Scientist: The target is an ASCH domain-containing protein from Rhodobacterales: MTNRHKMTFVNPTFHPGLNITVRHGDKWARLARIGDLIEIDGPEGVISAPVAGLLHCAEIADIPDGIMALEHDTDARNHTGLRRILDDIYGPTDSGLREVTVVFLTIE

The starting nanobody, numbered sequentially along its chain, is: QVQLVETGGGLVQAGGSLRLSCATSGFTISDYEMGWYRQAPGKERELVASILFADISEYADSVKGRFTISRDNAKNTISLEMNSLKPDDTAVYYCNILGDSNRRKINWGQGTQVTVSS

A model of the two together, with the target as the first chain:
């Protein structure tokens, strides 16, 4: 059964094809499965994007540079920018390490 | 129209407890990550708790072990149970969808004032 999830985007900027969005913690790794649909409220309406993959990382730095280049938000296409964005939303972590889930989305 | 109405605030002595409630209408809360924020005078609004599933919640370090977020999907409400309150918890408390306040149909509510006296 394919589940549908709504995902909130502050800067919903997508390129055609494979994108990622990186989410704090492991919640999306537990919630979503490959083939599920993500509904996104964008400036030009609601779009649906299939989950093409999930990667759970114990720390932002564990995300390979090649995968980072797929981030939909140009401000988050490197590890420093991503950490700043997530620290702004959630506050900095005590350990300095931030557990994240990379959600791969296919955008037509 | 989407609305968020926060209630349950008040004046309480340090060490006391309060339970905040967020009544929502116009959307289904089980579809979103929801959060409680607070804003003290002269400070930025900060996230204090978030919930994605009924069992999946996270907390700011300053409130861990003292605050509990919960949701009732049937009533379309989110709650924040606050125990062991400190004067530093004094703020206006708001609920909202986490991380994206630019959705046109969802705006910040008026909030509910929590005042903790020493």
């Amino acid at each position: 059964m394919t589940n549908r999830h709504k995902m909130t985007f502050v800067n919903p900027t997508f390129h055609p094809g494979l994108n990622i969005t990186v989410r704090h913690g492991d919640k999306w790794a537990r919630l979503a499965r490959i083939g599920d649909l993500i509904e996104i409220d964008g400036p030009e309406g609601v779009i649906s994007a299939p989950v093409a993959g999930l990667l759970h990382c114990a720390e932002i730095a564990d995300i390979p540079d090649g995968i980072m280049a797929l981030e939909h938000d140009t401000d988050a296409r490197n590890h420093t920018g991503l950490r700043r964005i997530l620290d702004d939303i959630y506050g900095p972590t005590d350990s300095g390490l931030r557990e994240v889930t990379v959600v791969f989305l296919t955008i037509e | 129209q989407v609305q968020l109405v926060e209630t349950g605030g008040g004046l309480v002595q340090a060490g006391g407890s309060l339970r905040l409630s967020c009544a929502t209408s116009g959307f289904t809360i089980s579809d979103y990550e929801m959060g409680w924020y607070r804003q003290a005078p002269g400070k930025e609004r900060e996230l204090v708790a978030s919930i994605l599933f009924a069992d999946i919640s996270e907390y700011a370090d300053s409130v861990k072990g003292r605050f509990t977020i919960s949701r009732d999907n049937a009533k379309n409400t989110i709650s924040l149970e606050m125990n062991s309150l400190k004067p530093d918890d004094t703020a206006v408390y708001y609920c909202n969808i986490l991380g994206d306040s630019n959705r046109r149909k969802i705006n910040w509510g008026q909030g509910t004032q929590v005042t903790v006296s020493s």

Colleague: Every structure and outcome here comes from comparing computed predictions, not from measurement.

Scientist: Does p.Asp31Lys, in the binder's CDR1, reduce predicted affinity?

Colleague: Yes, it seems to. Neither version docks convincingly, so no contacts explain the cost of this charge reversal. The starting design remains the baseline.

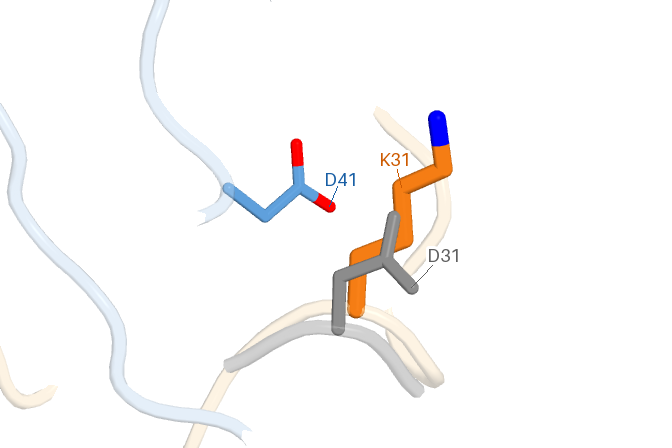
The p.Asp31Lys swap near target Asp41, with the old binder laid onto the new pose, the old side chain gray, the new one orange and target residues blue. The close-ups each come from a single predicted structure, whose polar contacts are dashed; some don't hold up in repeat predictions, and the text doesn't count them.

Scientist: What does p.Phe53Asp/p.Ile56Val/p.Asn102Tyr, spanning CDR2 and CDR3, do to affinity?

Colleague: It raises predicted affinity greatly, giving a well-defined complex and a new baseline. Binder Val56 rests against target Lys27, Arg30 and Leu31 on a helix, while binder Asp53 grazes that leucine. Binder Tyr102 lies against target Pro12, Gly42 and Pro43, a loop surface that plausibly suits a flat ring. No single swap can take the credit.

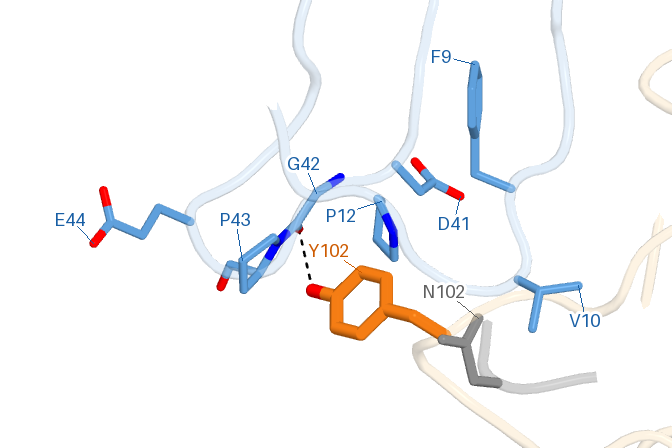
The p.Asn102Tyr swap beside target Phe9, Pro12, Gly42 and Pro43.

Scientist: Binder Leu52 in CDR2 nestles against target Lys27, Trp28 and Leu31. Does p.Leu52Lys make the association less stable?

Colleague: Yes, far less stable in the prediction, with no reliable placement. Lysine probably brings an unwelcome charge into a greasy patch beside target Lys27.

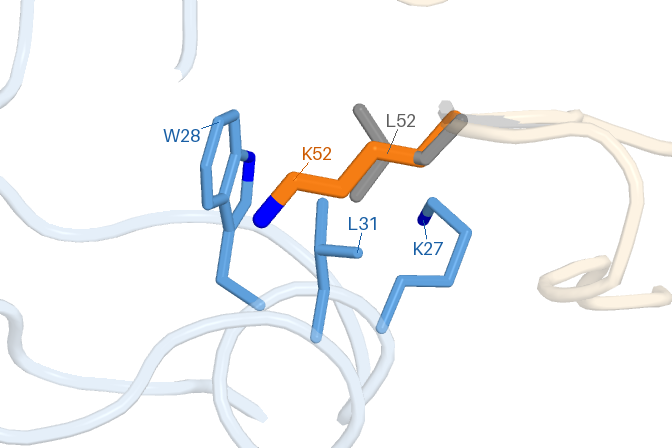
The p.Leu52Lys variant laid onto the earlier pose, with target Lys27, Trp28 and Leu31.

Scientist: Binder Val56 contacts that helix, and Ser101 in CDR3 brushes target Phe9. Is p.Val56Trp/p.Ser101Leu expected to keep, gain or lose binding?

Colleague: It is expected to lose a great deal, and the docking becomes uncertain. Both side chains grow, so either might crowd the interface.

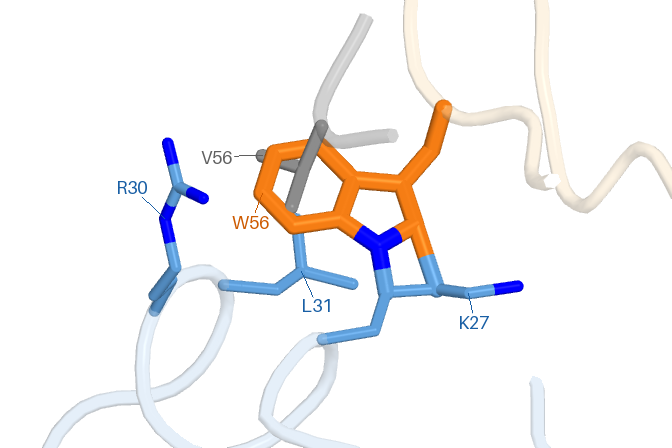
The p.Val56Trp swap beside target Lys27, Arg30 and Leu31.

Scientist: The backbone of binder Ser57 in CDR2 hydrogen-bonds to target Arg30. Tell me whether p.Ser57Asp gains or loses affinity.

Colleague: It gains predicted affinity and becomes the baseline. The backbone bond persists, and binder Glu33 gains a hydrogen bond to target Trp28. A negative charge may suit this positively charged helix, although the aspartate shows no salt bridge.

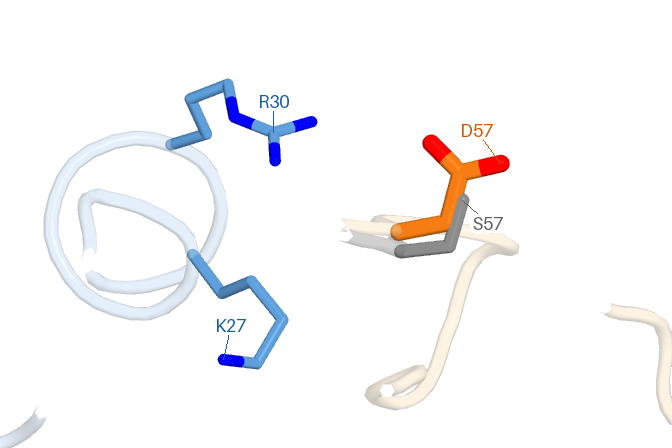
The p.Ser57Asp swap beside target Lys27 and Arg30.

Scientist: Binder Leu98 in CDR3 leans on target Tyr90 and bonds through its backbone to target Thr8. Binder Leu52 meets the helix, and Ser101 grazes target Thr8, Phe9 and Asp41. Does p.Leu52Trp/p.Leu98Gly/p.Ser101Asn reduce affinity?

Colleague: Yes, predicted affinity falls sharply, leaving no trustworthy complex. Tryptophan may be too bulky and glycine removes a packing side chain, but the three effects cannot be separated.

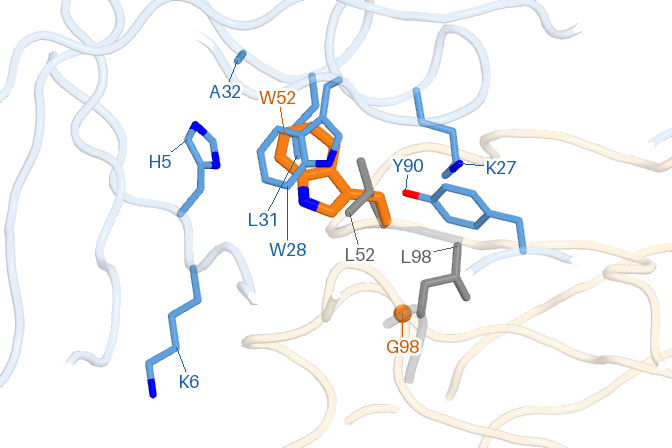
The p.Leu52Trp/p.Leu98Gly swaps laid onto the earlier pose, with target Lys27, Trp28, Leu31 and Tyr90.

Scientist: Binder Glu33 in CDR1 forms a salt bridge with target Lys27, besides its bond to Trp28. Binder Tyr102 covers the two target prolines and shares a backbone hydrogen bond with target Phe9. What does p.Glu33Leu/p.Tyr102Met do to affinity?

Colleague: It greatly reduces predicted affinity, and the binder finds no clear position. Leucine cannot make glutamate's polar bonds and methionine lacks a ring, so either could be responsible.

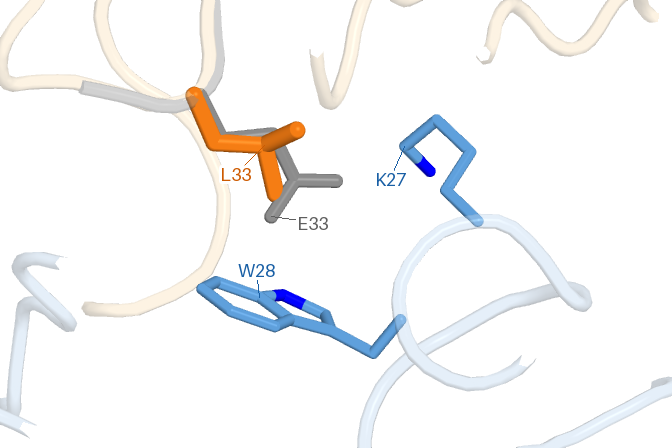
The p.Glu33Leu swap laid onto the earlier pose, with target Lys27 and Trp28.

Scientist: Binder Asp53 only skims target Leu31. Binder Glu58, also in CDR2, touches target Gly25, forms a salt bridge with Lys27 and bonds to the Asp26 backbone. Does p.Asp53Tyr/p.Glu58Asn destabilize the association?

Colleague: Yes, the modelled association is much less stable, with no dependable contacts. Removing two negative charges near the basic helix may hurt, as may returning a large ring to position 53.

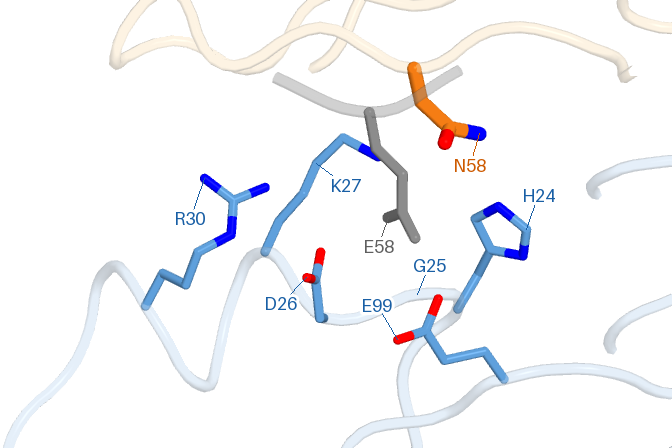
The p.Glu58Asn swap beside target Gly25, Asp26, Lys27 and Glu99.

Scientist: Binder Asp31 forms a salt bridge with target Lys6, and binder Leu52 sits on the helix. Should p.Asp31Thr/p.Leu52Ile keep, gain or lose binding?

Colleague: It is predicted to lose binding. Binder Ile52 meets the same three helix residues, but Thr31 hardly reaches target Lys6. The lost charge pair is a plausible cause, though it is not isolated.

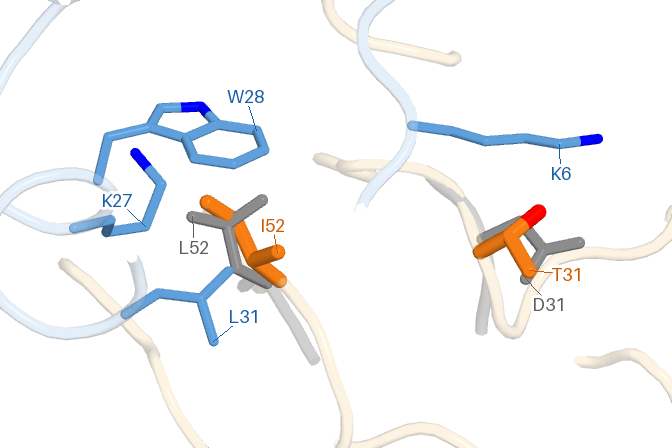
The p.Asp31Thr/p.Leu52Ile swaps with target Lys6, Lys27, Trp28 and Leu31.

Scientist: In CDR3, Leu98 contacts target Tyr90, Asp100 brushes target Thr8, Phe9 and Val10, and Tyr102 covers the target prolines. Does p.Leu98Ser/p.Asp100Ser/p.Tyr102Trp gain or lose affinity?

Colleague: It loses predicted affinity heavily and no longer docks reliably. Lost leucine packing, a lost charge or an oversized ring could each contribute.

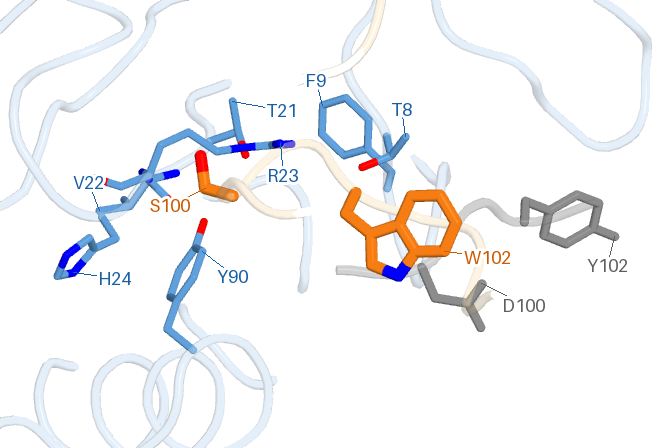
The p.Asp100Ser/p.Tyr102Trp swaps laid onto the earlier pose, with target Thr8, Phe9, Arg23 and Tyr90.

Scientist: Binder Ile97 and Ser101 in CDR3 both lightly touch target Thr8, while Tyr102 holds the target loops. Does p.Ile97His/p.Ser101Arg/p.Tyr102Ile reduce affinity?

Colleague: Yes, predicted affinity drops steeply, and the binder shifts. Its Arg101 forms salt bridges with target Glu71 and Asp73, and its Asp100 with target Arg23. Its Arg101 and Ile102 touch target Val10, while His97 has no steady partner. However, binder Tyr102's contacts are gone, binder Glu33 loses target Trp28, and framework Tyr37 and Glu44 lose their packing against target Tyr90 and Pro92. The new salt bridges apparently cannot repay those losses.

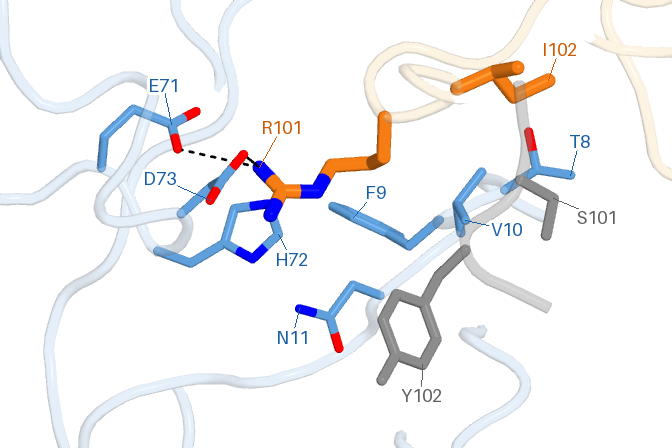
The p.Ser101Arg/p.Tyr102Ile swaps near target Val10, Glu71 and Asp73, with the old binder laid onto the new pose.

Scientist: Binder Glu33 engages target Lys27 and Trp28, and the binder's Asp57 backbone bonds to target Arg30. What does p.Glu33Tyr/p.Asp57Ser do to affinity?

Colleague: It lowers predicted affinity severely, with no convincing complex. An earlier baseline docks well with Ser57, which points to Tyr33, probably because it is bulky and uncharged.

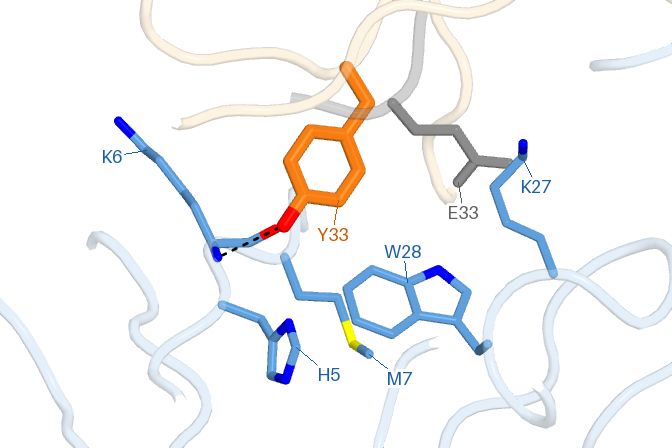
The p.Glu33Tyr swap near target Lys6, Met7, Lys27 and Trp28.

Scientist: Binder Asp53 makes only glancing contact with target Leu31. Does p.Asp53Pro make the association less stable?

Colleague: Yes, it is predicted to be less stable. Binder Pro53 has no lasting contact, though its neighbour Ala54 now meets target Leu31. Binder Glu33 loses its bond to target Trp28, Ser50 its packing against target Lys27, and Leu98 its backbone bond to target Thr8. Proline may reshape CDR2 and disturb how the binder sits.

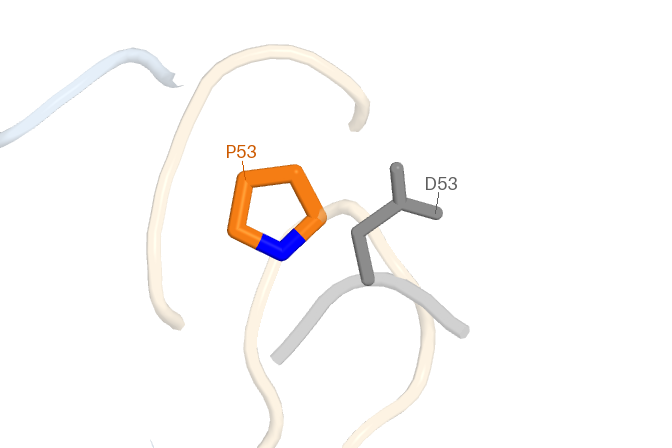
The p.Asp53Pro swap, with no target residue close enough to draw.

Scientist: With binder Asp31 paired to target Lys6 and binder Leu52 against the helix, is p.Asp31Ala/p.Leu52Val likely to keep, gain or lose binding?

Colleague: A large loss is expected, and the placement becomes doubtful. Alanine cannot pair with lysine, and valine may be too short to fill leucine's place.

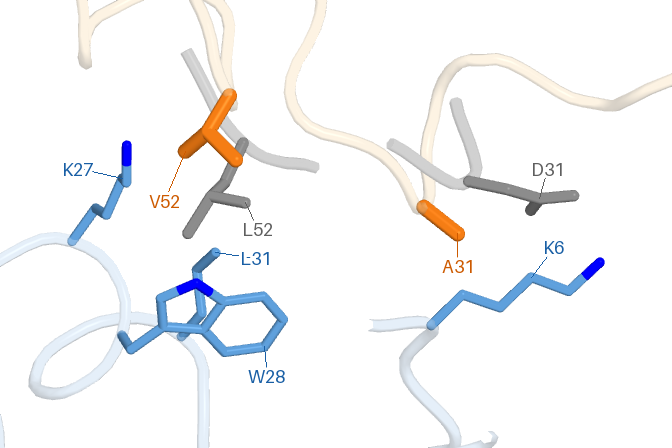
The p.Asp31Ala/p.Leu52Val swaps with target Lys6, Lys27, Trp28 and Leu31.

Scientist: Binder Glu33 reaches both target Lys27 and Trp28. Tell me whether p.Glu33Asp gains or loses affinity.

Colleague: It loses much of its predicted affinity, and no clear docking remains. The charge is unchanged but the side chain is one carbon shorter, so reach and geometry seem to matter here.

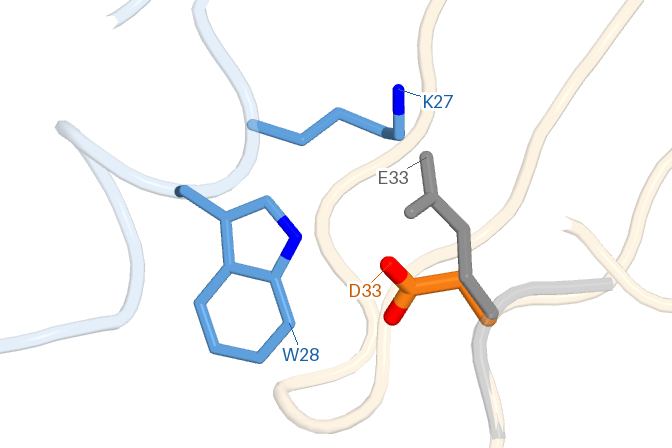
The p.Glu33Asp variant laid onto the earlier pose, with target Lys27 and Trp28.

Scientist: Binder Glu58 pairs with target Lys27 but lies near the target's acidic Asp26 and Glu99. Binder Arg103 in CDR3 forms a salt bridge with target Asp41. Does p.Glu58Asp/p.Arg103Pro reduce affinity?

Colleague: No, predicted affinity increases, and this becomes the baseline. Binder Asp58 still touches target Lys27 near the same acids, but without the salt bridge or the bond to target Asp26. Binder Pro103 has no steady contact, Asp31 loses its salt bridge, and Ser101 settles against target Thr8. These contacts do not explain the gain, though proline might stiffen CDR3 in a useful shape.

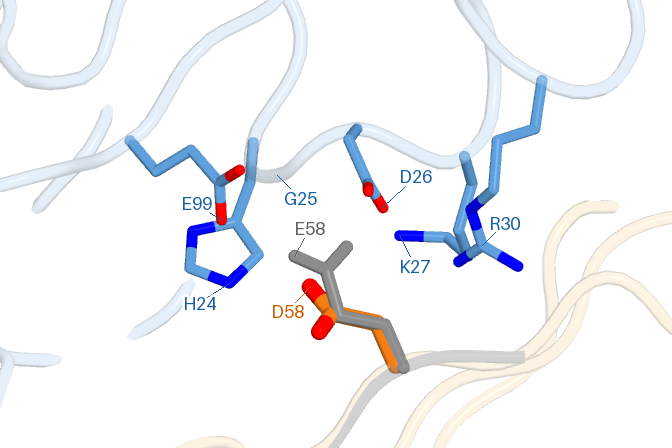
The p.Glu58Asp swap beside target Asp26, Lys27 and Glu99.

Scientist: Binder Leu52 still rests on the target helix, and Tyr102 on the target prolines. What does p.Leu52His/p.Tyr102Trp do to affinity?

Colleague: It cuts predicted affinity sharply, leaving the complex ill-defined. Histidine may be too polar for the helix patch, or tryptophan too large for the loops.

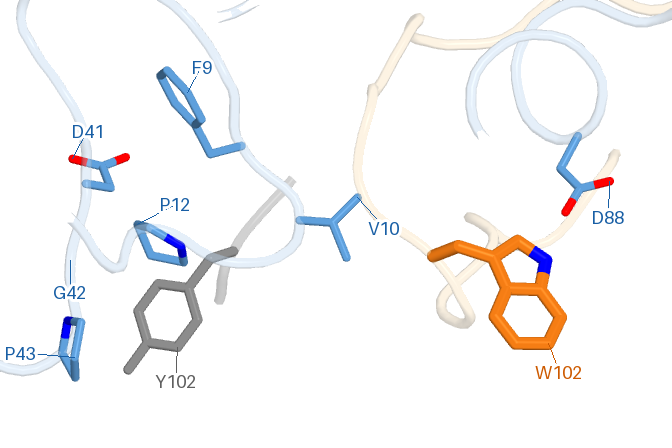
The p.Tyr102Trp swap laid onto the earlier pose, with target Phe9, Pro12, Gly42 and Pro43.

Scientist: Binder Ile51 in CDR2 just grazes target Lys27, beside the helix contact made by Leu52. Does p.Ile51Val/p.Leu52Ile destabilize the association?

Colleague: No, predicted stability is about the same, and the baseline stays. Both positions keep their contacts. Isoleucine seems an acceptable substitute at 52, which suggests that Thr31 accounts for the loss with p.Asp31Thr/p.Leu52Ile, although the backgrounds differ.

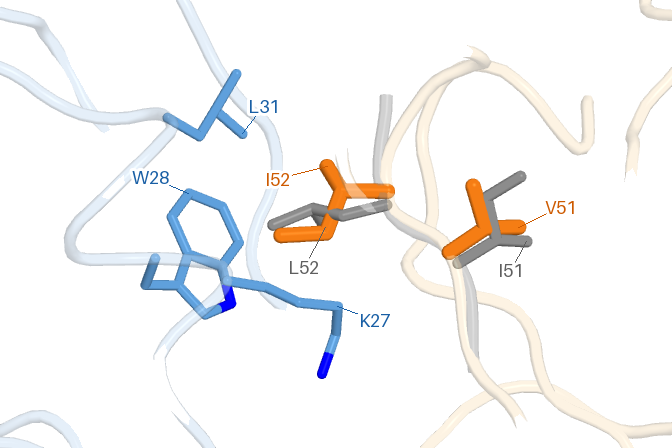
The p.Ile51Val/p.Leu52Ile swaps beside target Lys27, Trp28 and Leu31.

Scientist: Which design comes out best overall?

Colleague: The one carrying p.Phe53Asp/p.Ile56Val/p.Ser57Asp/p.Glu58Asp/p.Asn102Tyr/p.Arg103Pro, which has a confidently modelled interface and is predicted to bind far better than the start: QVQLVETGGGLVQAGGSLRLSCATSGFTISDYEMGWYRQAPGKERELVASILDADVDDYADSVKGRFTISRDNAKNTISLEMNSLKPDDTAVYYCNILGDSYPRKINWGQGTQVTVSS

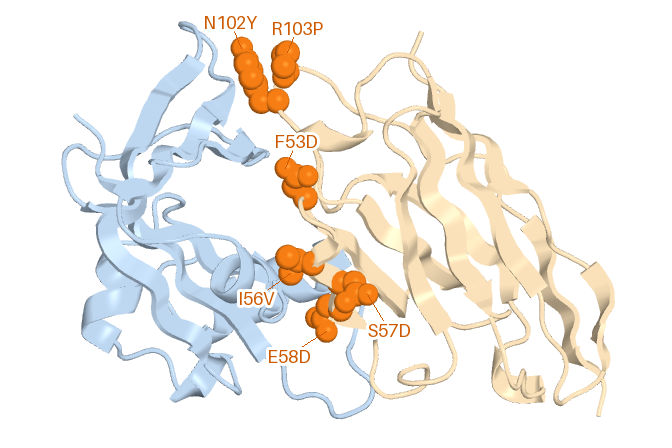
The whole final complex, with the target pale blue, the binder pale orange and side chains that differ from the start as orange spheres.

Scientist: What does this target want from a binder?

Colleague: The predictions favor a close fit around the target helix bearing Lys27, Trp28, Arg30 and Leu31. On the binder, that means glutamate at 33 for charge and reach, leucine or isoleucine at 52, and aspartate at 57. Compact Val56 and acidic Asp53 and Asp58 also appear to suit it, though each arrives alongside other swaps.

Elsewhere, they favor binder Tyr102 against target Pro12, Gly42 and Pro43, with proline acceptable at binder position 103. Binder Leu98 joins framework Tyr37 and Leu47 around target Tyr90. Every design replacing Leu98 or Tyr102 fares much worse, although none changes either alone.

The predictions disfavor shortening Glu33, or placing lysine at 52 or proline at 53. Less directly, they argue against uncharged residues at 33, bulky rings at 52 or 56, and new salt bridges that come at the expense of the overall fit.